# Side-chain replacements in a nanobody against a hemerythrin domain

The target is a hemerythrin domain-containing protein, or possibly one domain of it. Its site is a helical surface where leucines and alanines lie among mostly acidic side chains.

Target sequence: MCFYCGCREIPLLRDYIAEHERVTDLGADLTKALRQDDLPTATHLLADIAAKLEDHWRGEEGGLFTAMREEDGYAEYIDKLIEEHRELRDLMATADLATNRDRELIIAAMDELTDHIAKEEDGLFPASLTALTGDQWERAMSAWQRAHGHDARSGQEHVRHGEFG

Starting nanobody (VHH) sequence: EVQLVESGGGVVQPGGSLRLSCAASGFTISDFFMSWVRQAPGKGPEWVSSISPGLGIILYADSVKGRFTISRDNSKNTLYLQMNSLRPEDTALYYCAKEATPHRGNYDYSSQGTLVTVSS

In silico complex, binder last:
């Protein structure tokens, strides 16, 4: 994580970083539960991680990624990151934790998630600080807000699908 | 249109090595889970190893860990299985397969298989 590049102080980027830290912590808990053969706990954690990542990726792909993809030289890099989102989503959505193969696959996927996050925080986020205009920043922040604040339910705006089980 | 063609089987002494190849056409192997599966005479299919789409997460059955290595060469659209320290119980028909889904997938396409015989 980059504590000295200023990304943690920048609106939107600090929110992405907080989301990354949360899913990374949950990923460590999931790996522990799987290694302890605690499948009920692992099942709940996997579902929670998947739900949190879906909201997070919606905010990234509709926001910062769209804006950065417009910049010369970044389209292929963004497309690769989006491909990694899809791959991780598919692994989590179809895993059968009753099989040893899929338990090992999910443990490895949590390690790959950490490498993916590092690409964003150490590469993409610093690049965005120099590449994007104010209009692009405003659109990216609006998309993040829609992915997190405008998934609204009456009186339960911050309640996510996984919290009701 | 989709085709998987394997090669590299044969007869080898215990402790020997073989390298299997599986050339794919009609699809890009890095877009799907690719697996090696084996079937010993009179037994059901046994999963050996897989490599995930894109990310390339590699998994092995316990019976082959440390002896077998799966890999792919995306520029040749080819999957490999390097088999070292072979044992008589590794004798089987080996085939490669494309999974329809990452985890619970049935194999929607497979090669015909190549026989590996390990005997003294």
């Amino acid at each position: 994580m980059c504590f000295y590049c200023g990304c943690r102080e920048i609106p939107l980027l600090r929110d992405y970083i907080a989301e990354h830290e949360r899913v990374t912590d949950l990923g460590a808990d999931l790996t522990k539960a799987l290694r302890q053969d605690d499948l009920p706990t692992a099942t709940h954690l996997l579902a929670d991680i998947a739900a949190k990542l879906e909201d997070h990726w919606r905010g990234e792909e509709g926001g910062l990624f769209t804006a950065m993809r417009e910049e010369d030289g970044y389209a292929e890099y963004i497309d690769k990151l989006i491909e990694e989102h899809r791959e991780l989503r598919d692994l989590m959505a179809t895993a059968d934790l009753a099989t040893n193969r899929d338990r090992e696959l999910i443990i490895a996927a949590m390690d790959e998630l950490t490498d993916h996050i590092a690409k964003e925080e150490d590469g993409l986020f610093p690049a965005s600080l120099t590449a994007l205009t104010g209009d692009q920043w405003e659109r990216a922040m609006s998309a993040w807000q829609r992915a997190h604040g405008h998934d609204a339910r009456s009186g339960q705006e911050h309640v996510r699908h996984g919290e009701f089980g | 249109e989709v085709q998987l063609v394997e090669s590299g089987g044969g007869v080898v002494q215990p402790g020997g090595s073989l390298r299997l190849s599986c050339a794919a056409s009609g699809f890009t192997i890095s877009d799907f889970f690719m697996s090696w599966v084996r079937q010993a005479p009179g037994k059901g299919p046994e999963w050996v190893s897989s490599i995930s789409p894109g990310l390339g997460i590699i998994l092995y059955a316990d019976s082959v860990k440390g002896r077998f290595t799966i890999s792919r060469d995306n520029s040749k659209n080819t999957l490999y299985l390097q088999m070292n320290s072979l044992r008589p119980e590794d004798t089987a028909l080996y085939y490669c397969a494309k999974e329809a889904t990452p985890h619970r997938g049935n194999y929607d396409y497979s090669s015909q298989g190549t026989l590996v015989t390990v005997s003294s």

All structures and binding effects here are computed predictions, so experiments might show something different. Numbering runs sequentially along each chain and follows no antibody scheme. Each variant is compared with the parent sequence, the best design up to that point.

## Phe33Ser

Is Phe33Ser likely to improve, impair or maintain binding?

It is predicted to impair binding severely. Phe33, in the binder's first loop, rests against target Leu91 and Leu105. With serine, no reliable bound arrangement emerges, probably because a small polar group cannot cover those leucines.

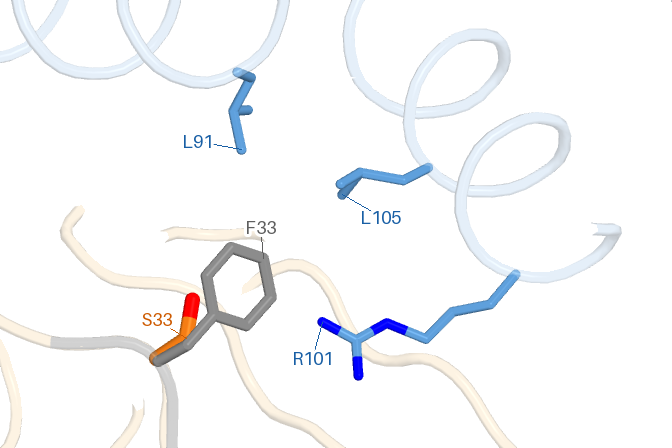
Phe33Ser is overlaid on the parent's pose near target Leu91, Arg101 and Leu105, with the old side chain gray, the new one orange and target residues blue. In every panel, a dashed line is a polar contact in that particular model; the text goes by what most predictions agree on, which may be fewer bonds.

## Leu55Lys

Would Leu55Lys count as an affinity-maturing change?

No, predicted affinity erodes sharply. Leu55, in the binder's second loop, lies against target Glu84, Glu87 and Leu88 and makes a backbone hydrogen bond to Glu87. Despite these acidic neighbors, the lysine variant cannot be placed with confidence, suggesting that nonpolar fit matters more here than complementary charge.

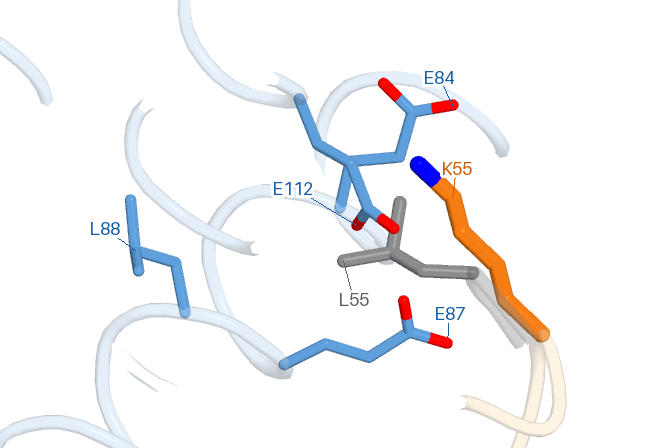
Leu55Lys is shown with target Glu84, Glu87, Leu88 and Glu112.

## Leu59Val

In which direction does Leu59Val push binding?

Upward, in the prediction. Just past the binder's second loop, leucine touches target Glu104 and Leu105. Valine keeps both and adds target Arg101, although binder Ile57 loses contact with target Ala108. The shorter side chain may let the surfaces settle closer. Val59 joins the parent sequence.

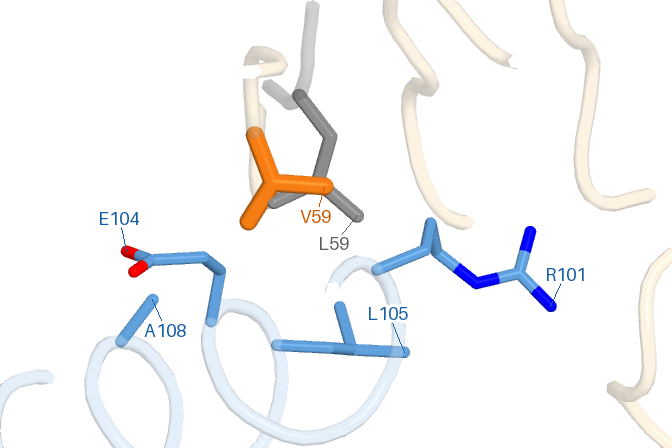
Leu59Val is shown with target Arg101, Glu104, Leu105 and Ala108.

## Val59Met

Should Val59Met improve binding, impair it or leave it unchanged?

Modelled binding is greatly impaired. Valine's fit against target Arg101, Glu104 and Leu105 gives way to an uncertain placement of the whole binder. With valine ahead of leucine and methionine far behind, this position seems to suit a compact nonpolar group. Val59 stays.

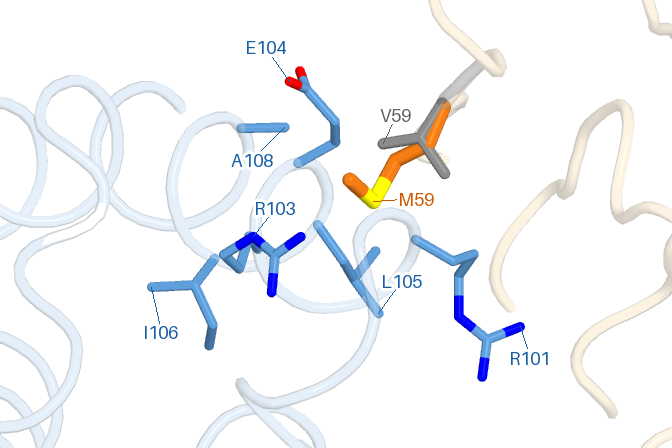
Val59Met is overlaid on the parent's pose near target Arg101, Glu104, Leu105 and Ala108.

## Gly54Ile

Does Gly54Ile mature affinity?

Yes, computed affinity rises. Glycine in the binder's second loop only grazes target Glu87, whereas isoleucine lies along Glu83, Glu84 and Glu87 and makes a backbone hydrogen bond to Glu87. That glutamate also gains a hydrogen bond from binder Ser52 and contact with binder Pro53. Glutamates have nonpolar stems, and covering them may explain the benefit. Ile54 is carried forward.

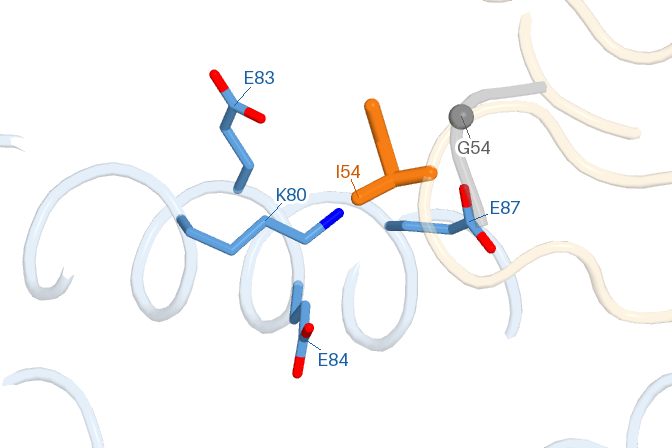
Gly54Ile is shown with target Lys80, Glu83, Glu84 and Glu87.

## His103Arg

Which way does His103Arg move binding?

Predicted binding moves up. In the current parent sequence, this histidine in the binder's third loop touches target Asp90 and Leu91. Arginine keeps those contacts and adds a backbone hydrogen bond to Asp90, packing and a hydrogen bond with target Thr94, and a salt bridge to target Asp102. These apparently outweigh the nearby positive charge of target Arg101. Arg103 enters the parent sequence.

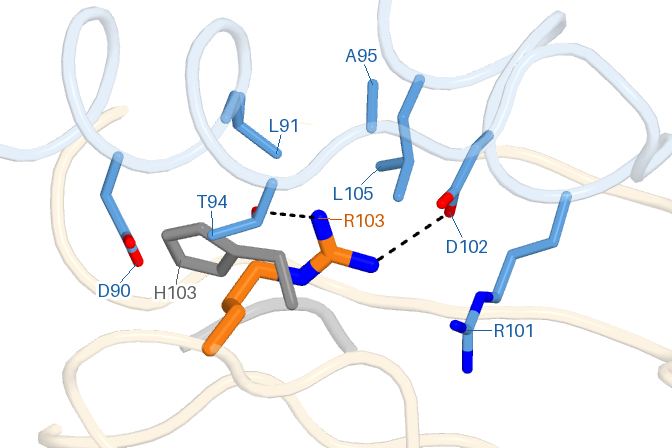
His103Arg is shown with target Asp90, Leu91, Thr94, Arg101 and Asp102.

## Arg103Asn

Is binding likely to be better, worse or the same with Arg103Asn?

It is predicted to be worse. Short, neutral asparagine keeps none of arginine's links to target Asp90, Leu91, Thr94 and Asp102. Neighboring binder Arg104 takes up contact with Thr94 and a salt bridge to Asp102, but this seems not to repay the loss. Arg103 stays.

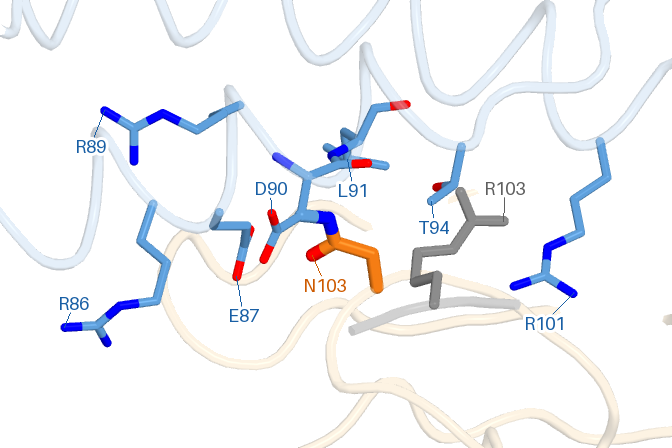
Arg103Asn is shown with target Asp90, Leu91, Thr94 and Arg101.

## Phe33Ala

Would Phe33Ala be considered affinity-maturing?

No, modelled affinity falls steeply. The binder's ring now touches target Glu87, Leu91 and Leu105, while alanine makes no lasting contact. Binder Trp47, Leu55 and Ile57 also lose some packing. Since alanine and serine both fare badly, the ring's bulk probably matters, and nonpolar character alone is insufficient.

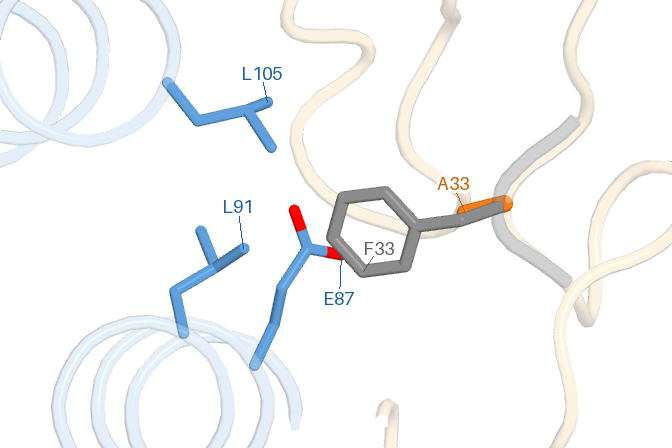
Phe33Ala is shown with target Glu87, Leu91 and Leu105.

## Ser52Lys

Where does Ser52Lys push binding?

Far downward, by prediction. Binder Ser52 hydrogen-bonds to target Glu87, and the lysine variant finds no dependable way to sit on the target. Lysine could in principle pair with glutamate, but it may be too long for this spot at the start of the second loop.

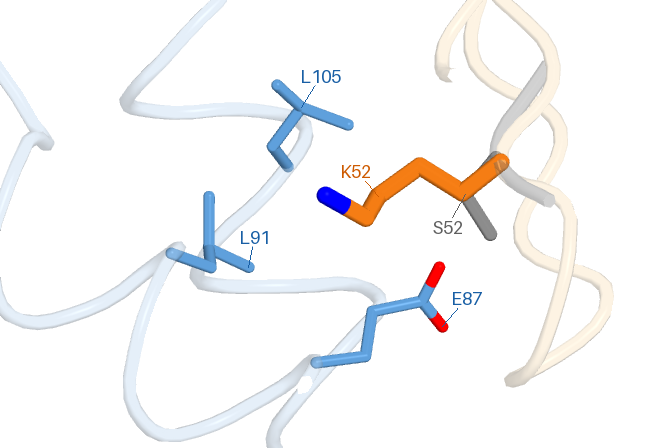
Ser52Lys is shown with target Glu87, Leu91 and Leu105.

## Arg103Lys

Does Arg103Lys improve, impair or maintain binding?

It impairs computed binding greatly. Lysine retains the charge but holds no persistent target contact, and binder Arg104 again takes over target Thr94 and Asp102. Arginine's longer reach and broad hydrogen-bonding tip therefore seem to matter. The contacts do not explain why lysine costs more than asparagine.

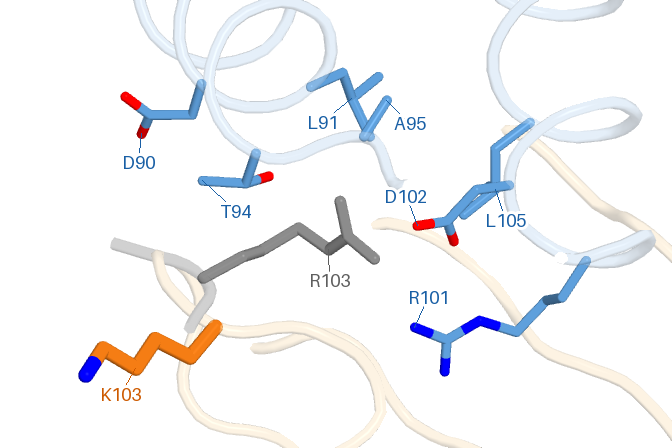
Arg103Lys is shown with target Asp90, Leu91, Thr94 and Asp102.

## Glu99Tyr

Is Glu99Tyr an affinity-maturing replacement?

No, it is expected to erode affinity heavily. Glu99, at the base of the binder's third loop, forms a salt bridge with target Arg101. With tyrosine, no trustworthy complex is obtained. Lost charge, added bulk or both could be responsible.

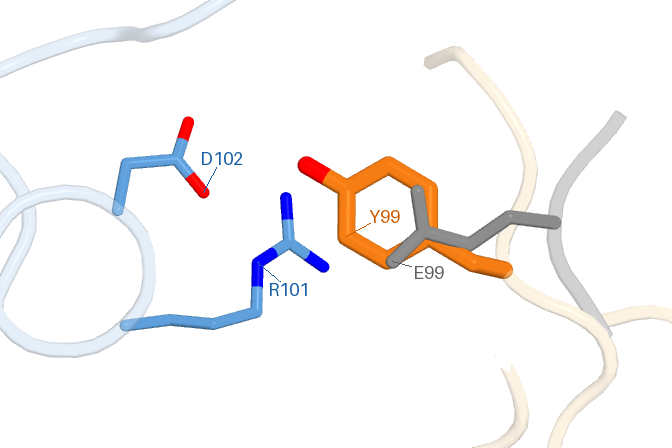
Glu99Tyr is overlaid on the parent's pose near target Arg101 and Asp102.

## Glu99Gln

In which direction does Glu99Gln shift binding?

Predicted binding shifts sharply down. Glutamine is about the size of glutamate but neutral, and the salt bridge to target Arg101 dwindles to a faint touch. Binder Asp62 gains a hydrogen bond to target Asn100, while binder Phe33, Trp47 and Arg103 lose some packing. Together with the tyrosine result, this points to a need for negative charge.

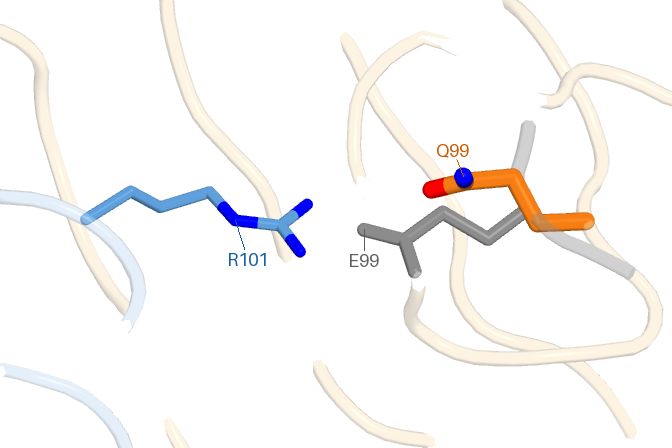
Glu99Gln is shown with target Arg101.

## Arg103Tyr

Would Arg103Tyr strengthen, weaken or preserve binding?

It weakens modelled binding considerably. Tyrosine leans only on target Asp90, giving up arginine's hydrogen bonds and its salt bridge to target Asp102. A neutral, rigid ring appears unable to stand in for arginine's flexible, charged arm.

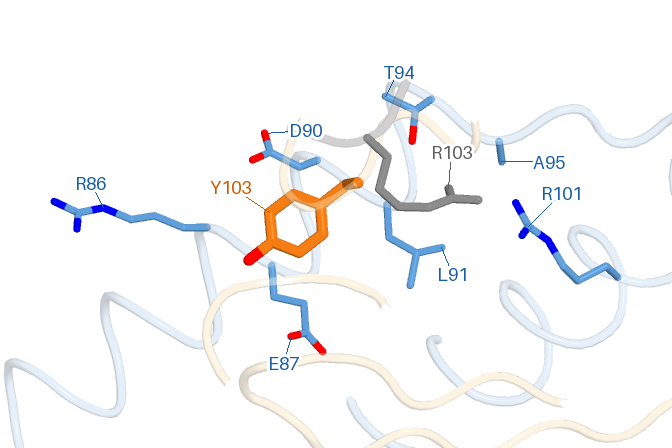
Arg103Tyr is shown with target Asp90, Leu91, Thr94 and Arg101.

## Pro102Thr

Does Pro102Thr qualify as affinity maturation?

No, predicted affinity drops a long way. Binder Pro102 merely brushes target Asp90, and threonine has no stable contact, so direct interactions explain little. Proline may instead brace the third loop, which would fit binder Arg103 losing its contact with target Leu91.

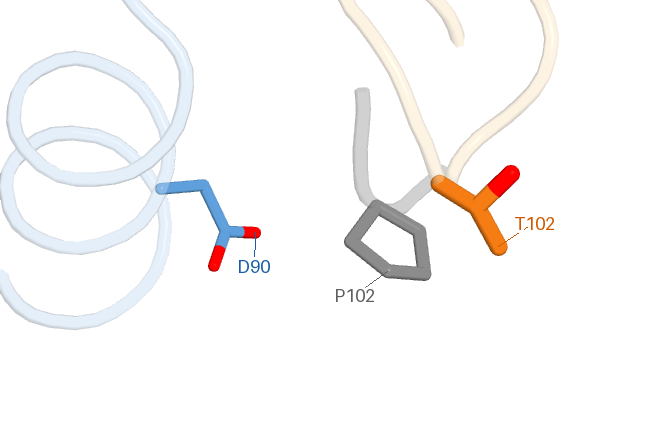
Pro102Thr is shown with target Asp90.

## Tyr107Gly

Which way does Tyr107Gly send binding?

Steeply downward, as computed. Tyr107, in the binder's third loop, hydrogen-bonds to target Arg101, and glycine has no side chain to do so. Binder Pro102 settles against target Asp90, but binder Phe33, Trp47 and Leu55 lose some contacts. Both the missing bond and a looser loop may contribute.

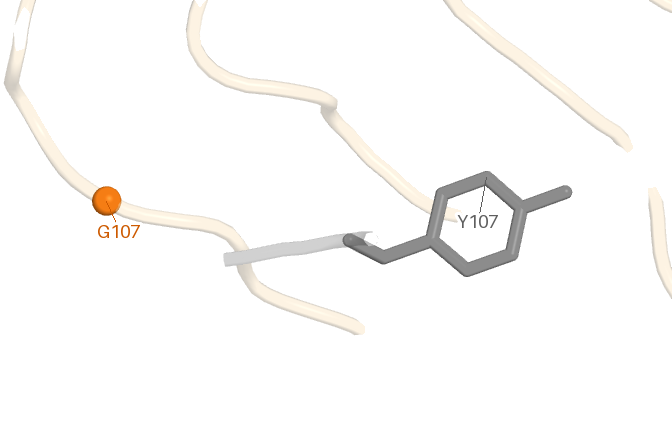
Tyr107Gly is shown with the parent laid onto the variant's pose and no target residue close enough to draw.

## Gly105Gln

Is Gly105Gln likely to help, harm or maintain binding?

It is predicted to harm binding. Binder Gly105 makes a backbone hydrogen bond to target Arg101, which glutamine hardly reaches. Glycine may permit a loop shape that a larger residue disfavors, and it stays in the parent sequence.

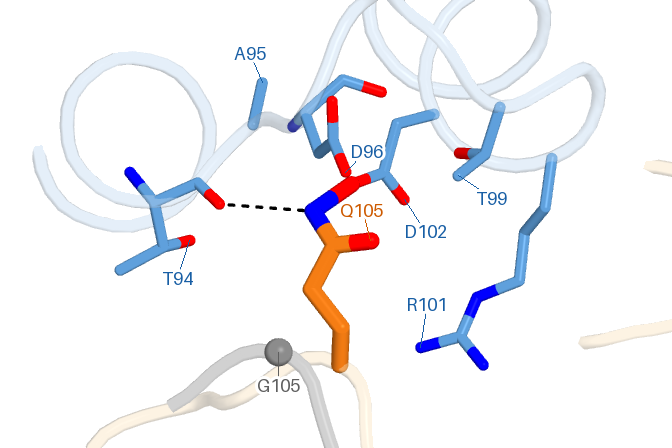
Gly105Gln is shown with target Thr94, Asp96, Arg101 and Asp102.

## The resulting design

The best design overall combines Leu59Val, Gly54Ile and His103Arg. Its predicted binding is far better than that of the starting nanobody, and its interface is modelled with confidence.

Final sequence: EVQLVESGGGVVQPGGSLRLSCAASGFTISDFFMSWVRQAPGKGPEWVSSISPILGIIVYADSVKGRFTISRDNSKNTLYLQMNSLRPEDTALYYCAKEATPRRGNYDYSSQGTLVTVSS

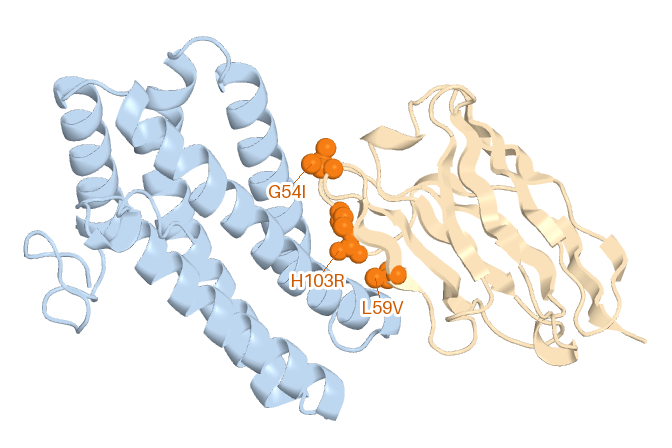
The whole final complex shows the target in pale blue and the binder in pale orange, with side chains that differ from the start as orange spheres.

## What does this target want from a binder?

The predictions favor well-fitted nonpolar side chains: a large ring at binder position 33 over target Leu91 and Leu105, a compact valine at binder position 59, and binder Ile54 and Leu55 along the target surface from Glu83 to Leu88. Binder position 52 suits a small hydrogen-bond donor facing target Glu87. Binder Trp47 and Ile57 add packing, and binder Lys65 pairs with target Glu104, though no variant tests these positions.

In the third loop, the predictions favor specific polar partners. Binder Arg103 links target Asp90, Thr94 and Asp102, perhaps supported by binder Pro102. Target Arg101 is met by the binder's acidic Glu99, its Tyr107 and the backbone at Gly105.

On the binder, the predictions argue against shrinking Phe33 or Tyr107, neutralizing Glu99, placing methionine at 59, or disturbing the third loop's proline and glycine. They also discourage adding lysine simply because the site is acidic: at binder positions 52, 55 and 103, it lowers predicted binding sharply.